# Mutating a nanobody against an RTX toxin-activating acyltransferase

The target is an RTX toxin-activating lysine-acyltransferase from Pseudomonadota: MSDIDLYAGIGYALELLARSDYHRAFPASPYIAVEILPPLNRGQFRFYLADDHVPQGMVTWAWLDGAVEEEILQTCRALHAHEWNCGPCLFINDFIAPHGNSRAVIHDLKSCGFLTERVSGIRRHRDGSLRCVKNSRVRLGQPPGSRQSSKTMR

The starting binder is a nanobody: QVQLVESGGGLVQAGGSLRLSCAASGRTSTILEMGWFRQAPGKERDIVAAISMNRDAIYYADSVKGRFTISRDNAKNTVYLQMNSLKPEDTAVYYCNAILPGIVSLSNPDSWGQGTQVTVSS

Backbone model:
């Protein structure tokens, strides 16, 4: 058995998608097939559980080729299945923390999550619109008392 | 699940050097990043240095730049912290951590070692 029960992961994702202002508007089945299963199958995810094992948040990511990253930044298209691990560029695809714990998840991402000098991702808005953003100088693991804005990844 | 074992701490005179080691075992192929943090008495745990396990990305806290060097040996699943020009303010318990994908506790999402004491005497 893999270390992650795929069906348990889909269940966590469904709970979080249903509670997310942005994600709840989408049909769950197509979203899971396109946006959730590929990173889950590749181990490119984190689910954050409370002490009672209720999912509080999740993050999914891809490692993009430079040309793919450029295309995504221009078009905001969804990733094809083969693109989730095709290069060295970190791309945060989903960040979901609907129970008001987004700062704890962002703290994990900023403190110890990834070491890269650049990151891109999708900024999702409550009205269903989205914008792809790129930060070419990202410092993760910052000293205490330092902060990066977490809202660029919402 | 990953187990982390720190070693190499001890007592050293100011200006001296120590080399810390953190050996990882278990599901080490999924580790994304390893790093060193330290906690002095009565203070919060602070990041010292971190290194990506798959990429050439390294971070140092400003207080240790130029004095400390983090490195990795992927064949041994081990990360090292070479500490030179040590000062009394470097006295702390040093913890290794590892970042893994998967299911984590929101309150403690990382894997940590038990720590190794570094004491720098004046």
């Amino acid at each position: 058995m893999s270390d992650i029960d795929l069906y348990a992961g889909i269940g966590y994702a469904l709970e979080l998608l249903a509670r997310s202002d942005y994600h709840r508007a989408f049909p769950a089945s197509p979203y899971i097939a396109v946006e959730i299963l590929p990173p889950l199958n590749r181990g490119q995810f984190r689910f954050y559980l409370a002490d009672d094992h209720v999912p509080q948040g999740m993050v999914t990511w891809a490692w993009l080729d430079g040309a793919v990253e450029e295309e995504i930044l221009q078009t905001c298209r969804a990733l094809h299945a083969h693109e989730w691990n095709c290069g060295p560029c970190l791309f945060i695809n989903d960040f979901i923390a609907p129970h008001g714990n987004s700062r704890a998840v962002i703290h994990d991402l900023k403190s110890c999550g990834f070491l890269t000098e650049r990151v891109s991702g999708i900024r999702r808005h409550r009205d269903g619109s989205l914008r792809c953003v790129k930060n070419s100088r990202v410092r993760l693991g910052q000293p205490p008392g330092s902060r990066q804005s977490s809202k660029t990844m919402r | 699940q990953v187990q982390l074992v720190e070693s190499g701490g001890g007592l050293v005179q100011a200006g001296g050097s120590l080399r810390l080691s953190c050996a990882a075992s278990g599901r080490t192929s999924t580790i994304l990043e390893m790093g060193w943090f330290r906690q002095a008495p009565g203070k919060e745990r602070d990041i010292v240095a971190a290194i990506s396990m798959n990429r050439d990305a390294i971070y140092y806290a400003d207080s240790v730049k130029g004095r400390f060097t983090i490195s990795r040996d992927n064949a041994k699943n081990t990360v090292y912290l070479q500490m030179n020009s040590l000062k009394p303010e470097d006295t702390a318990v040093y913890y290794c951590n590892a970042i893994l994908p998967g299911i984590v506790s929101l309150s403690n999402p990382d894997s940590w070692g038990q720590g190794t004491q570094v004491t720098v005497s004046s």

The site centres on a target strand running from Phe45 to Leu49, which pairs backbone to backbone with the nanobody's CDR3 loop. Nearby lie a helix carrying Asp108 and Cys112, a loop from Gly113 to Glu117, and Trp61 and Trp63.

Every structure and outcome here is computed, and none is measured. Numbering runs sequentially along each chain and follows no antibody scheme. Mutations are always in the binder, and each round is compared with the baseline, the best design so far.

## CDR3 and the target strand

Round 1 mutates proline 101 to serine. The proline packs against target Gly43. The modelled interaction gets stronger, and Ser101 joins the baseline. The serine only grazes target Gly43, Phe45 and Arg46, so new contacts do not explain the gain. Removing the rigid ring may let the neighbouring backbone settle against the strand.

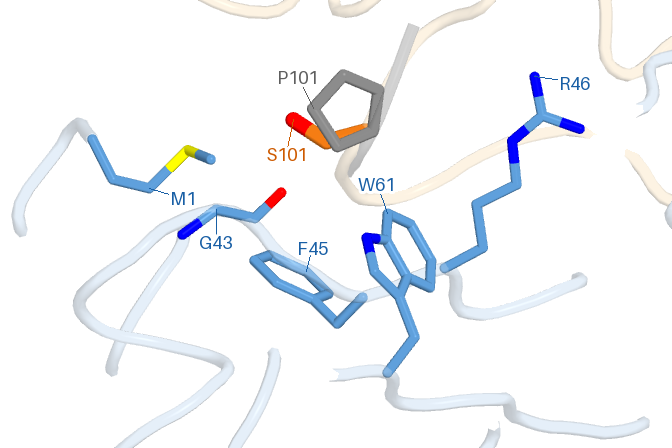
Proline 101 to serine near target Gly43, Phe45 and Arg46, with the old side chain gray, the new one orange and target residues blue. The close-ups each come from a single predicted structure, whose polar contacts are dashed; the discussion ignores those that don't recur across predictions.

Round 2 changes alanine 57 to leucine and isoleucine 99 to valine. These rest on target Leu115 and Cys112, respectively. Predicted affinity is about the same, and the baseline stays. In a shifted pose, Leu57 hardly reaches Leu115, while Val99 meets target Gly113 and Phe114. Binder Arg55 and Tyr59 pick up contacts, so gains and losses may cancel.

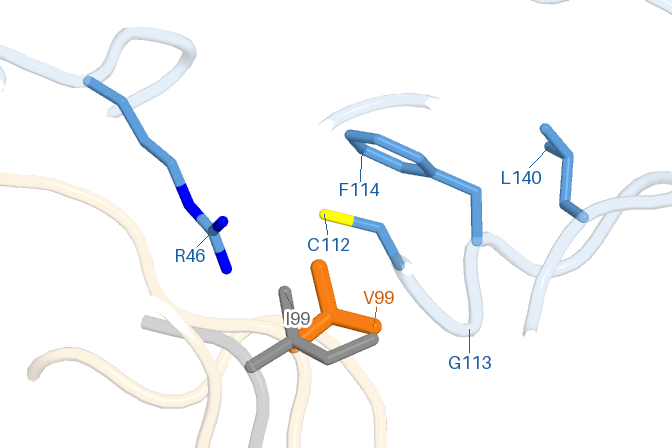
Isoleucine 99 to valine, with target Cys112, Gly113 and Phe114.

Round 3 takes glycine 102 to phenylalanine. The glycine makes backbone hydrogen bonds with target Phe45 and Phe47. The variant scores below the baseline. No reliable pose emerges, so its contacts are unknown, though a large ring could plausibly obstruct the strand pairing.

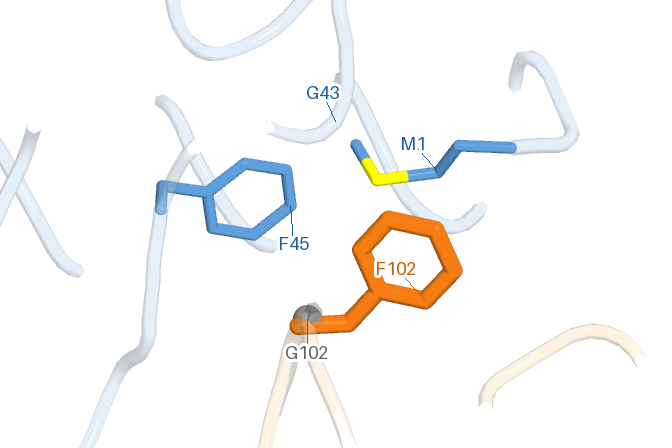
Glycine 102 to phenylalanine, with target Met1, Gly43 and Phe45.

Round 4 combines valine 104 to phenylalanine with serine 107 to asparagine. The valine bonds to the backbone of target Phe47 and Leu49 and packs on Tyr48, while the serine brushes target Asp51. The modelled interface deteriorates. Phe104 keeps those contacts and adds target Arg46, and Asn107 stays peripheral. However, the pose moves, and binder Arg27, Ala57 and Leu106 lose contacts, which may outweigh the new packing.

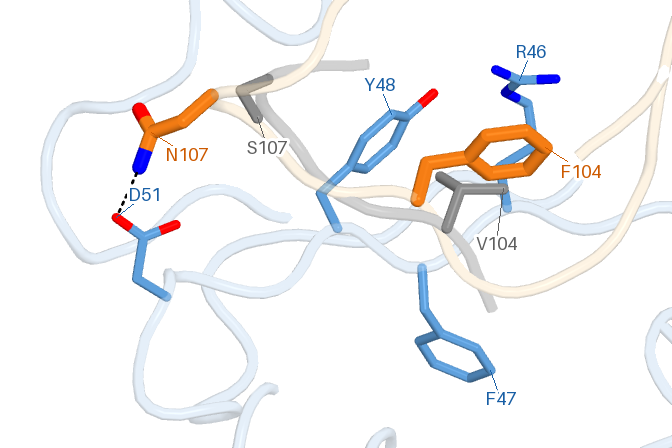
Valine 104 to phenylalanine and serine 107 to asparagine, with target Arg46, Phe47, Tyr48 and Asp51.

Round 5 tries alanine 50 to phenylalanine and glycine 102 to isoleucine. The alanine lightly touches target Leu115, and the glycine pairs with the strand. This design is expected to be a much weaker binder. The complex cannot be placed with confidence. Added bulk at either position could be responsible.

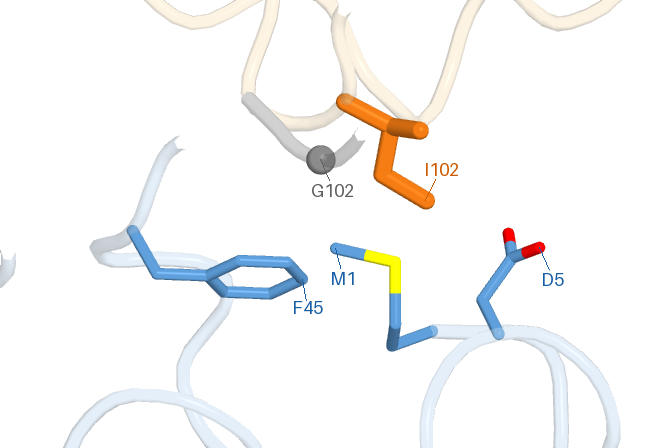
Glycine 102 to isoleucine, laid onto the earlier design's pose, with target Met1, Asp5 and Phe45.

Round 6 mutates glycine 102 to glutamate, again at the residue bonded to target Phe45 and Phe47. Predicted affinity is lower. Glu102 keeps the pairing and hydrogen bonds to the target's N-terminal residues, but its charge sits near target Asp3. The pose shifts, and binder Ile103 leaves target Phe47. With aromatic, branched and acidic replacements all faring worse, this position probably suits having no side chain.

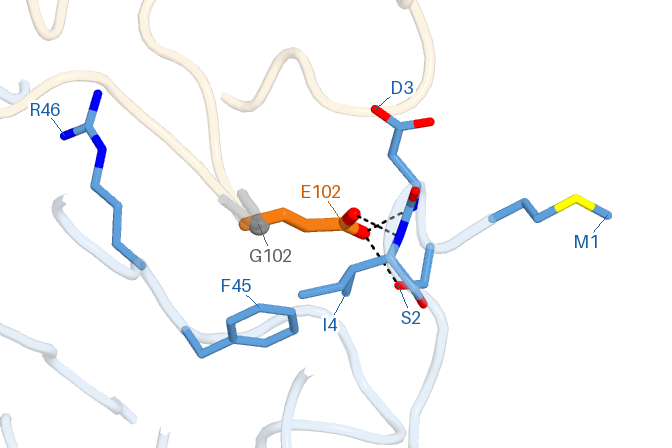
Glycine 102 to glutamate, with target Ser2, Asp3, Ile4 and Phe45.

Round 7 changes leucine 100 to aspartate. The leucine's backbone hydrogen bonds to target Arg46. The modelled interaction gets weaker. That bond survives in a shifted pose, and the contacts offer no clear explanation.

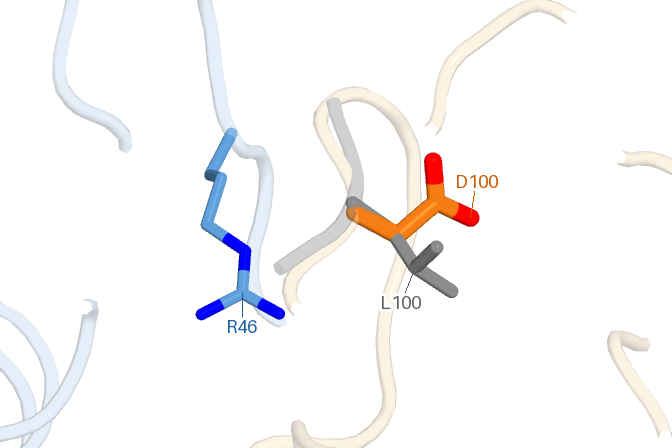
Leucine 100 to aspartate beside target Arg46.

## CDR3 between the strand and the helix

Round 8 pairs isoleucine 99 to leucine with valine 104 to tyrosine. The isoleucine touches target Cys112, and the valine lies along the strand against Tyr48. The result scores below the baseline. Leu99 additionally reaches target Trp61, Gly113 and Phe114, while Tyr104 keeps the valine's contacts. As in round 4, the pose moves and binder Ala57 and Leu106 lose packing, suggesting that a ring at 104 displaces the nanobody.

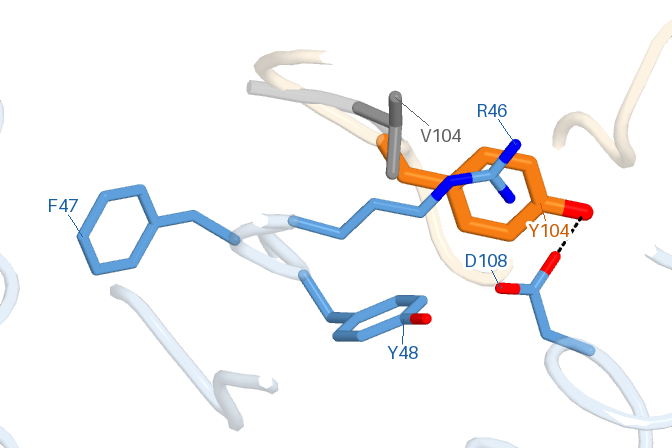
Valine 104 to tyrosine, with target Arg46, Phe47, Tyr48 and Asp108.

Round 9 takes isoleucine 99, which packs on target Cys112, to phenylalanine. The modelled interface improves, and Phe99 is carried forward. As the pose adjusts, the ring contacts target Arg46, Cys112, Gly113 and Phe114, and binder Val104 also meets Arg46. A broad hydrophobic side chain seems to fill the space between strand and helix better.

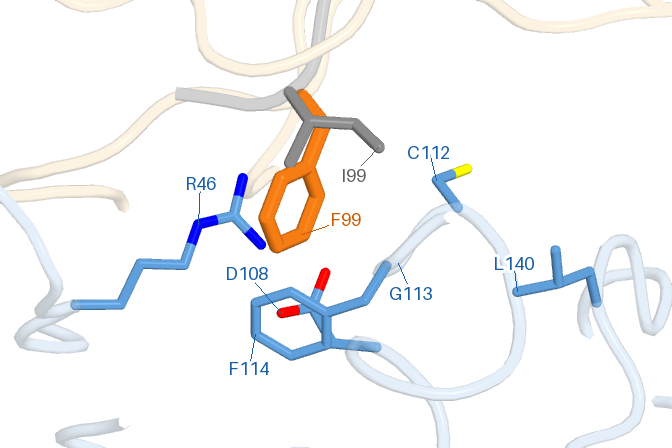
Isoleucine 99 to phenylalanine, with target Arg46, Cys112, Gly113 and Phe114.

Round 10 mutates tyrosine 59 to phenylalanine and aspartate 110 to glycine. The tyrosine packs on target Leu140. The aspartate forms a salt bridge with target Arg46 but lies near the like-charged Asp108. Predicted affinity is essentially unchanged, so neither mutation is kept. Phe59 just skims target Leu115, and Gly110 barely reaches Arg46. Relief from repulsion may offset the lost salt bridge.

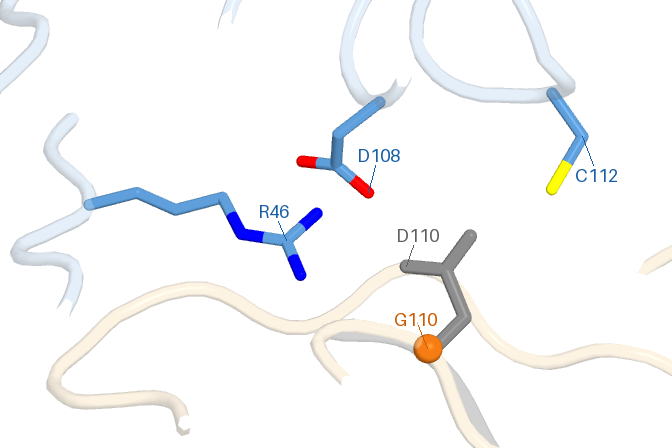
Aspartate 110 to glycine, with target Arg46, Asp108 and Cys112.

Round 11 brings together leucine 100 to aspartate and valine 104 to phenylalanine. The leucine's backbone bonds to target Arg46, and the strand-paired valine packs on Arg46 and Tyr48. The variant is expected to be a weaker binder. Asp100 now forms a salt bridge with Arg46, but Phe104 loses Tyr48. The new charge pair may not repay the lost packing and the cost of stripping water from aspartate.

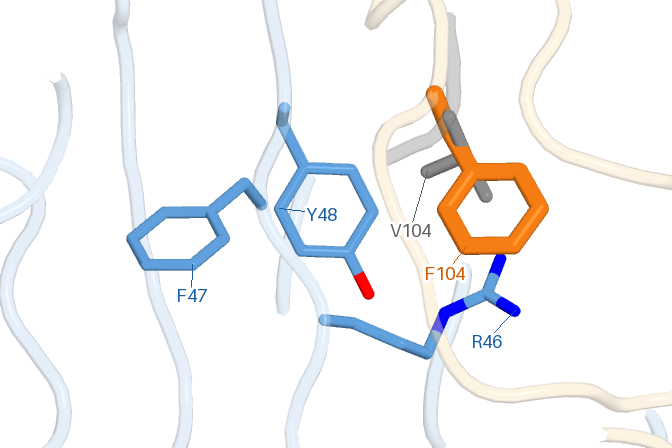
Valine 104 to phenylalanine, with target Arg46, Phe47 and Tyr48.

Round 12 changes valine 104 to alanine and leucine 106 to valine. Both pair with the strand and touch target Tyr48, and the leucine also reaches Gln56, Asn101 and Ala104 of the target. The modelled interaction gets much weaker. The backbone bonds persist, but Val106 falls short of the helix residues Asn101 and Ala104. Shrinking both side chains probably leaves this patch underpacked.

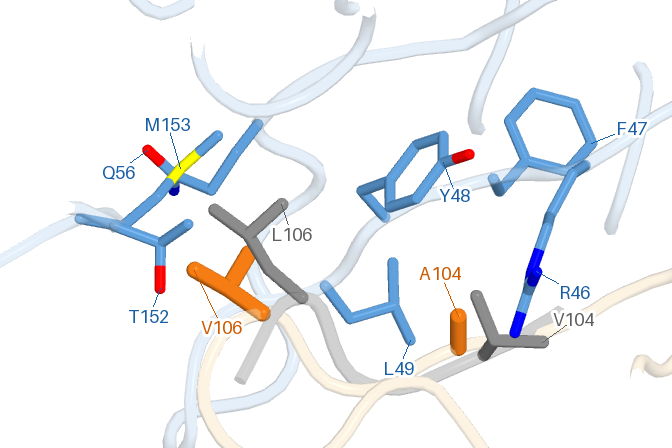
Leucine 106 to valine and valine 104 to alanine, with target Arg46, Tyr48, Leu49 and Gln56.

## CDR2 and the end of CDR3

Round 13 tries serine 52 to leucine and asparagine 54 to arginine. The serine grazes target Leu115, and the asparagine has no consistent partner. Predicted affinity is much higher, and both mutations enter the baseline. Leu52 packs on target Trp63 and Glu117. Arg54 lies against Trp63 and hydrogen bonds to target Asn85 and the Gly87 backbone. The pose shifts, and binder Arg55 forms a salt bridge with Glu117. Longer side chains appear to give CDR2 a firmer hold, though their separate contributions are unknown.

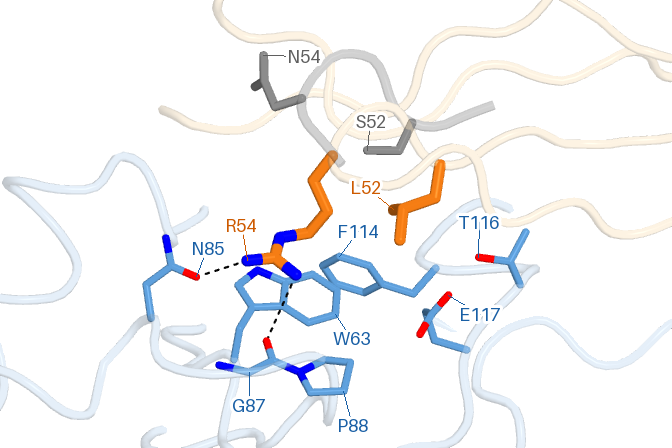
Asparagine 54 to arginine and serine 52 to leucine, with target Trp63, Asn85, Gly87 and Glu117.

Round 14 combines arginine 54 to glutamate with proline 109 to threonine. The arginine contacts target Trp63, Asn85 and Gly87. The proline packs on target Tyr48 and Asp108, and its backbone bonds to Arg46. The modelled interface deteriorates sharply. Glu54 finds no steady partner, Thr109 trades the Arg46 bond for one to Asp108, and the shifted nanobody loses packing on target Leu115. Losing the arginine's contacts is a plausible cause, but the threonine may contribute.

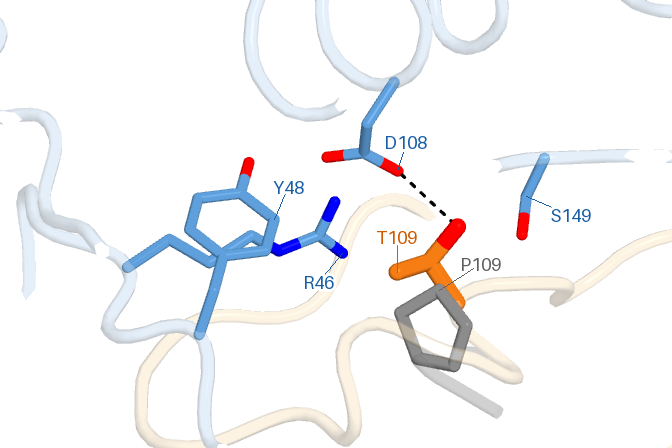
Proline 109 to threonine, with target Arg46, Tyr48 and Asp108.

Round 15 mutates leucine 52 to serine and aspartate 110 to asparagine. The leucine packs on target Trp63 and Glu117, while the aspartate sits among target Arg46, Asp108 and Cys112. The design scores above the baseline and replaces it. Ser52 makes only glancing contact, so leucine seems dispensable there. Asn110 hydrogen bonds to both Arg46 and Asp108, probably removing repulsion while preserving a polar link. Binder Glu33 also gains a bond to target Thr116. Neither mutation is tested alone.

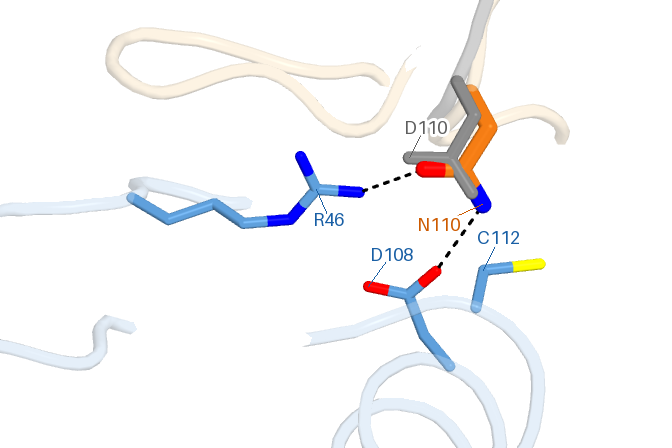
Aspartate 110 to asparagine, with target Arg46, Asp108 and Cys112.

## The whole interface

The best design overall comes from round 15 and differs from the start at Arg54, Phe99, Ser101 and Asn110. It is expected to be a much stronger binder, and its interface is modelled with confidence.

Its sequence is: QVQLVESGGGLVQAGGSLRLSCAASGRTSTILEMGWFRQAPGKERDIVAAISMRRDAIYYADSVKGRFTISRDNAKNTVYLQMNSLKPEDTAVYYCNAFLSGIVSLSNPNSWGQGTQVTVSS

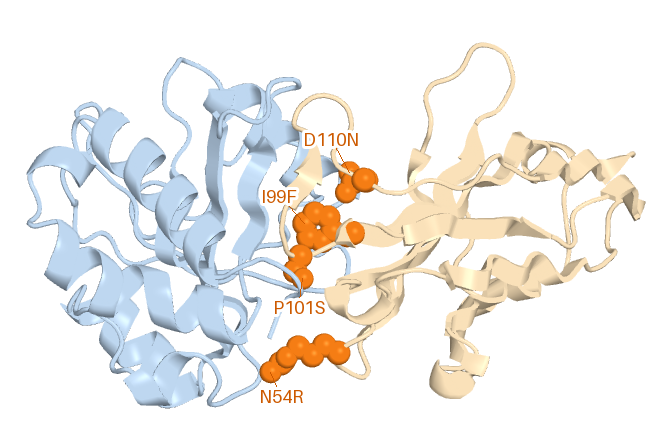
The final complex, with the target pale blue, the binder pale orange and side chains that differ from the start as orange spheres.

The predictions favor a CDR3 that pairs with target Phe45, Phe47 and Leu49 through binder positions 102, 104 and 106. They favor glycine at 102, compact valine at 104 and a leucine at 106 that reaches the helix, with serine preferred over proline at 101.

Around that core, the models prefer an aromatic ring at binder position 99, spanning target Arg46 to Phe114. With less certainty, since these mutations come in pairs, they favor arginine at 54 against target Trp63 and Asn85, and a neutral amide at 110 between target Arg46 and Asp108.

The predictions argue against side chains at binder position 102, aspartate at 100, rings at 104, shrinking 104 and 106 together, and combining glutamate at 54 with threonine at 109. Extra contacts often fail to help when the pose moves and existing packing is lost.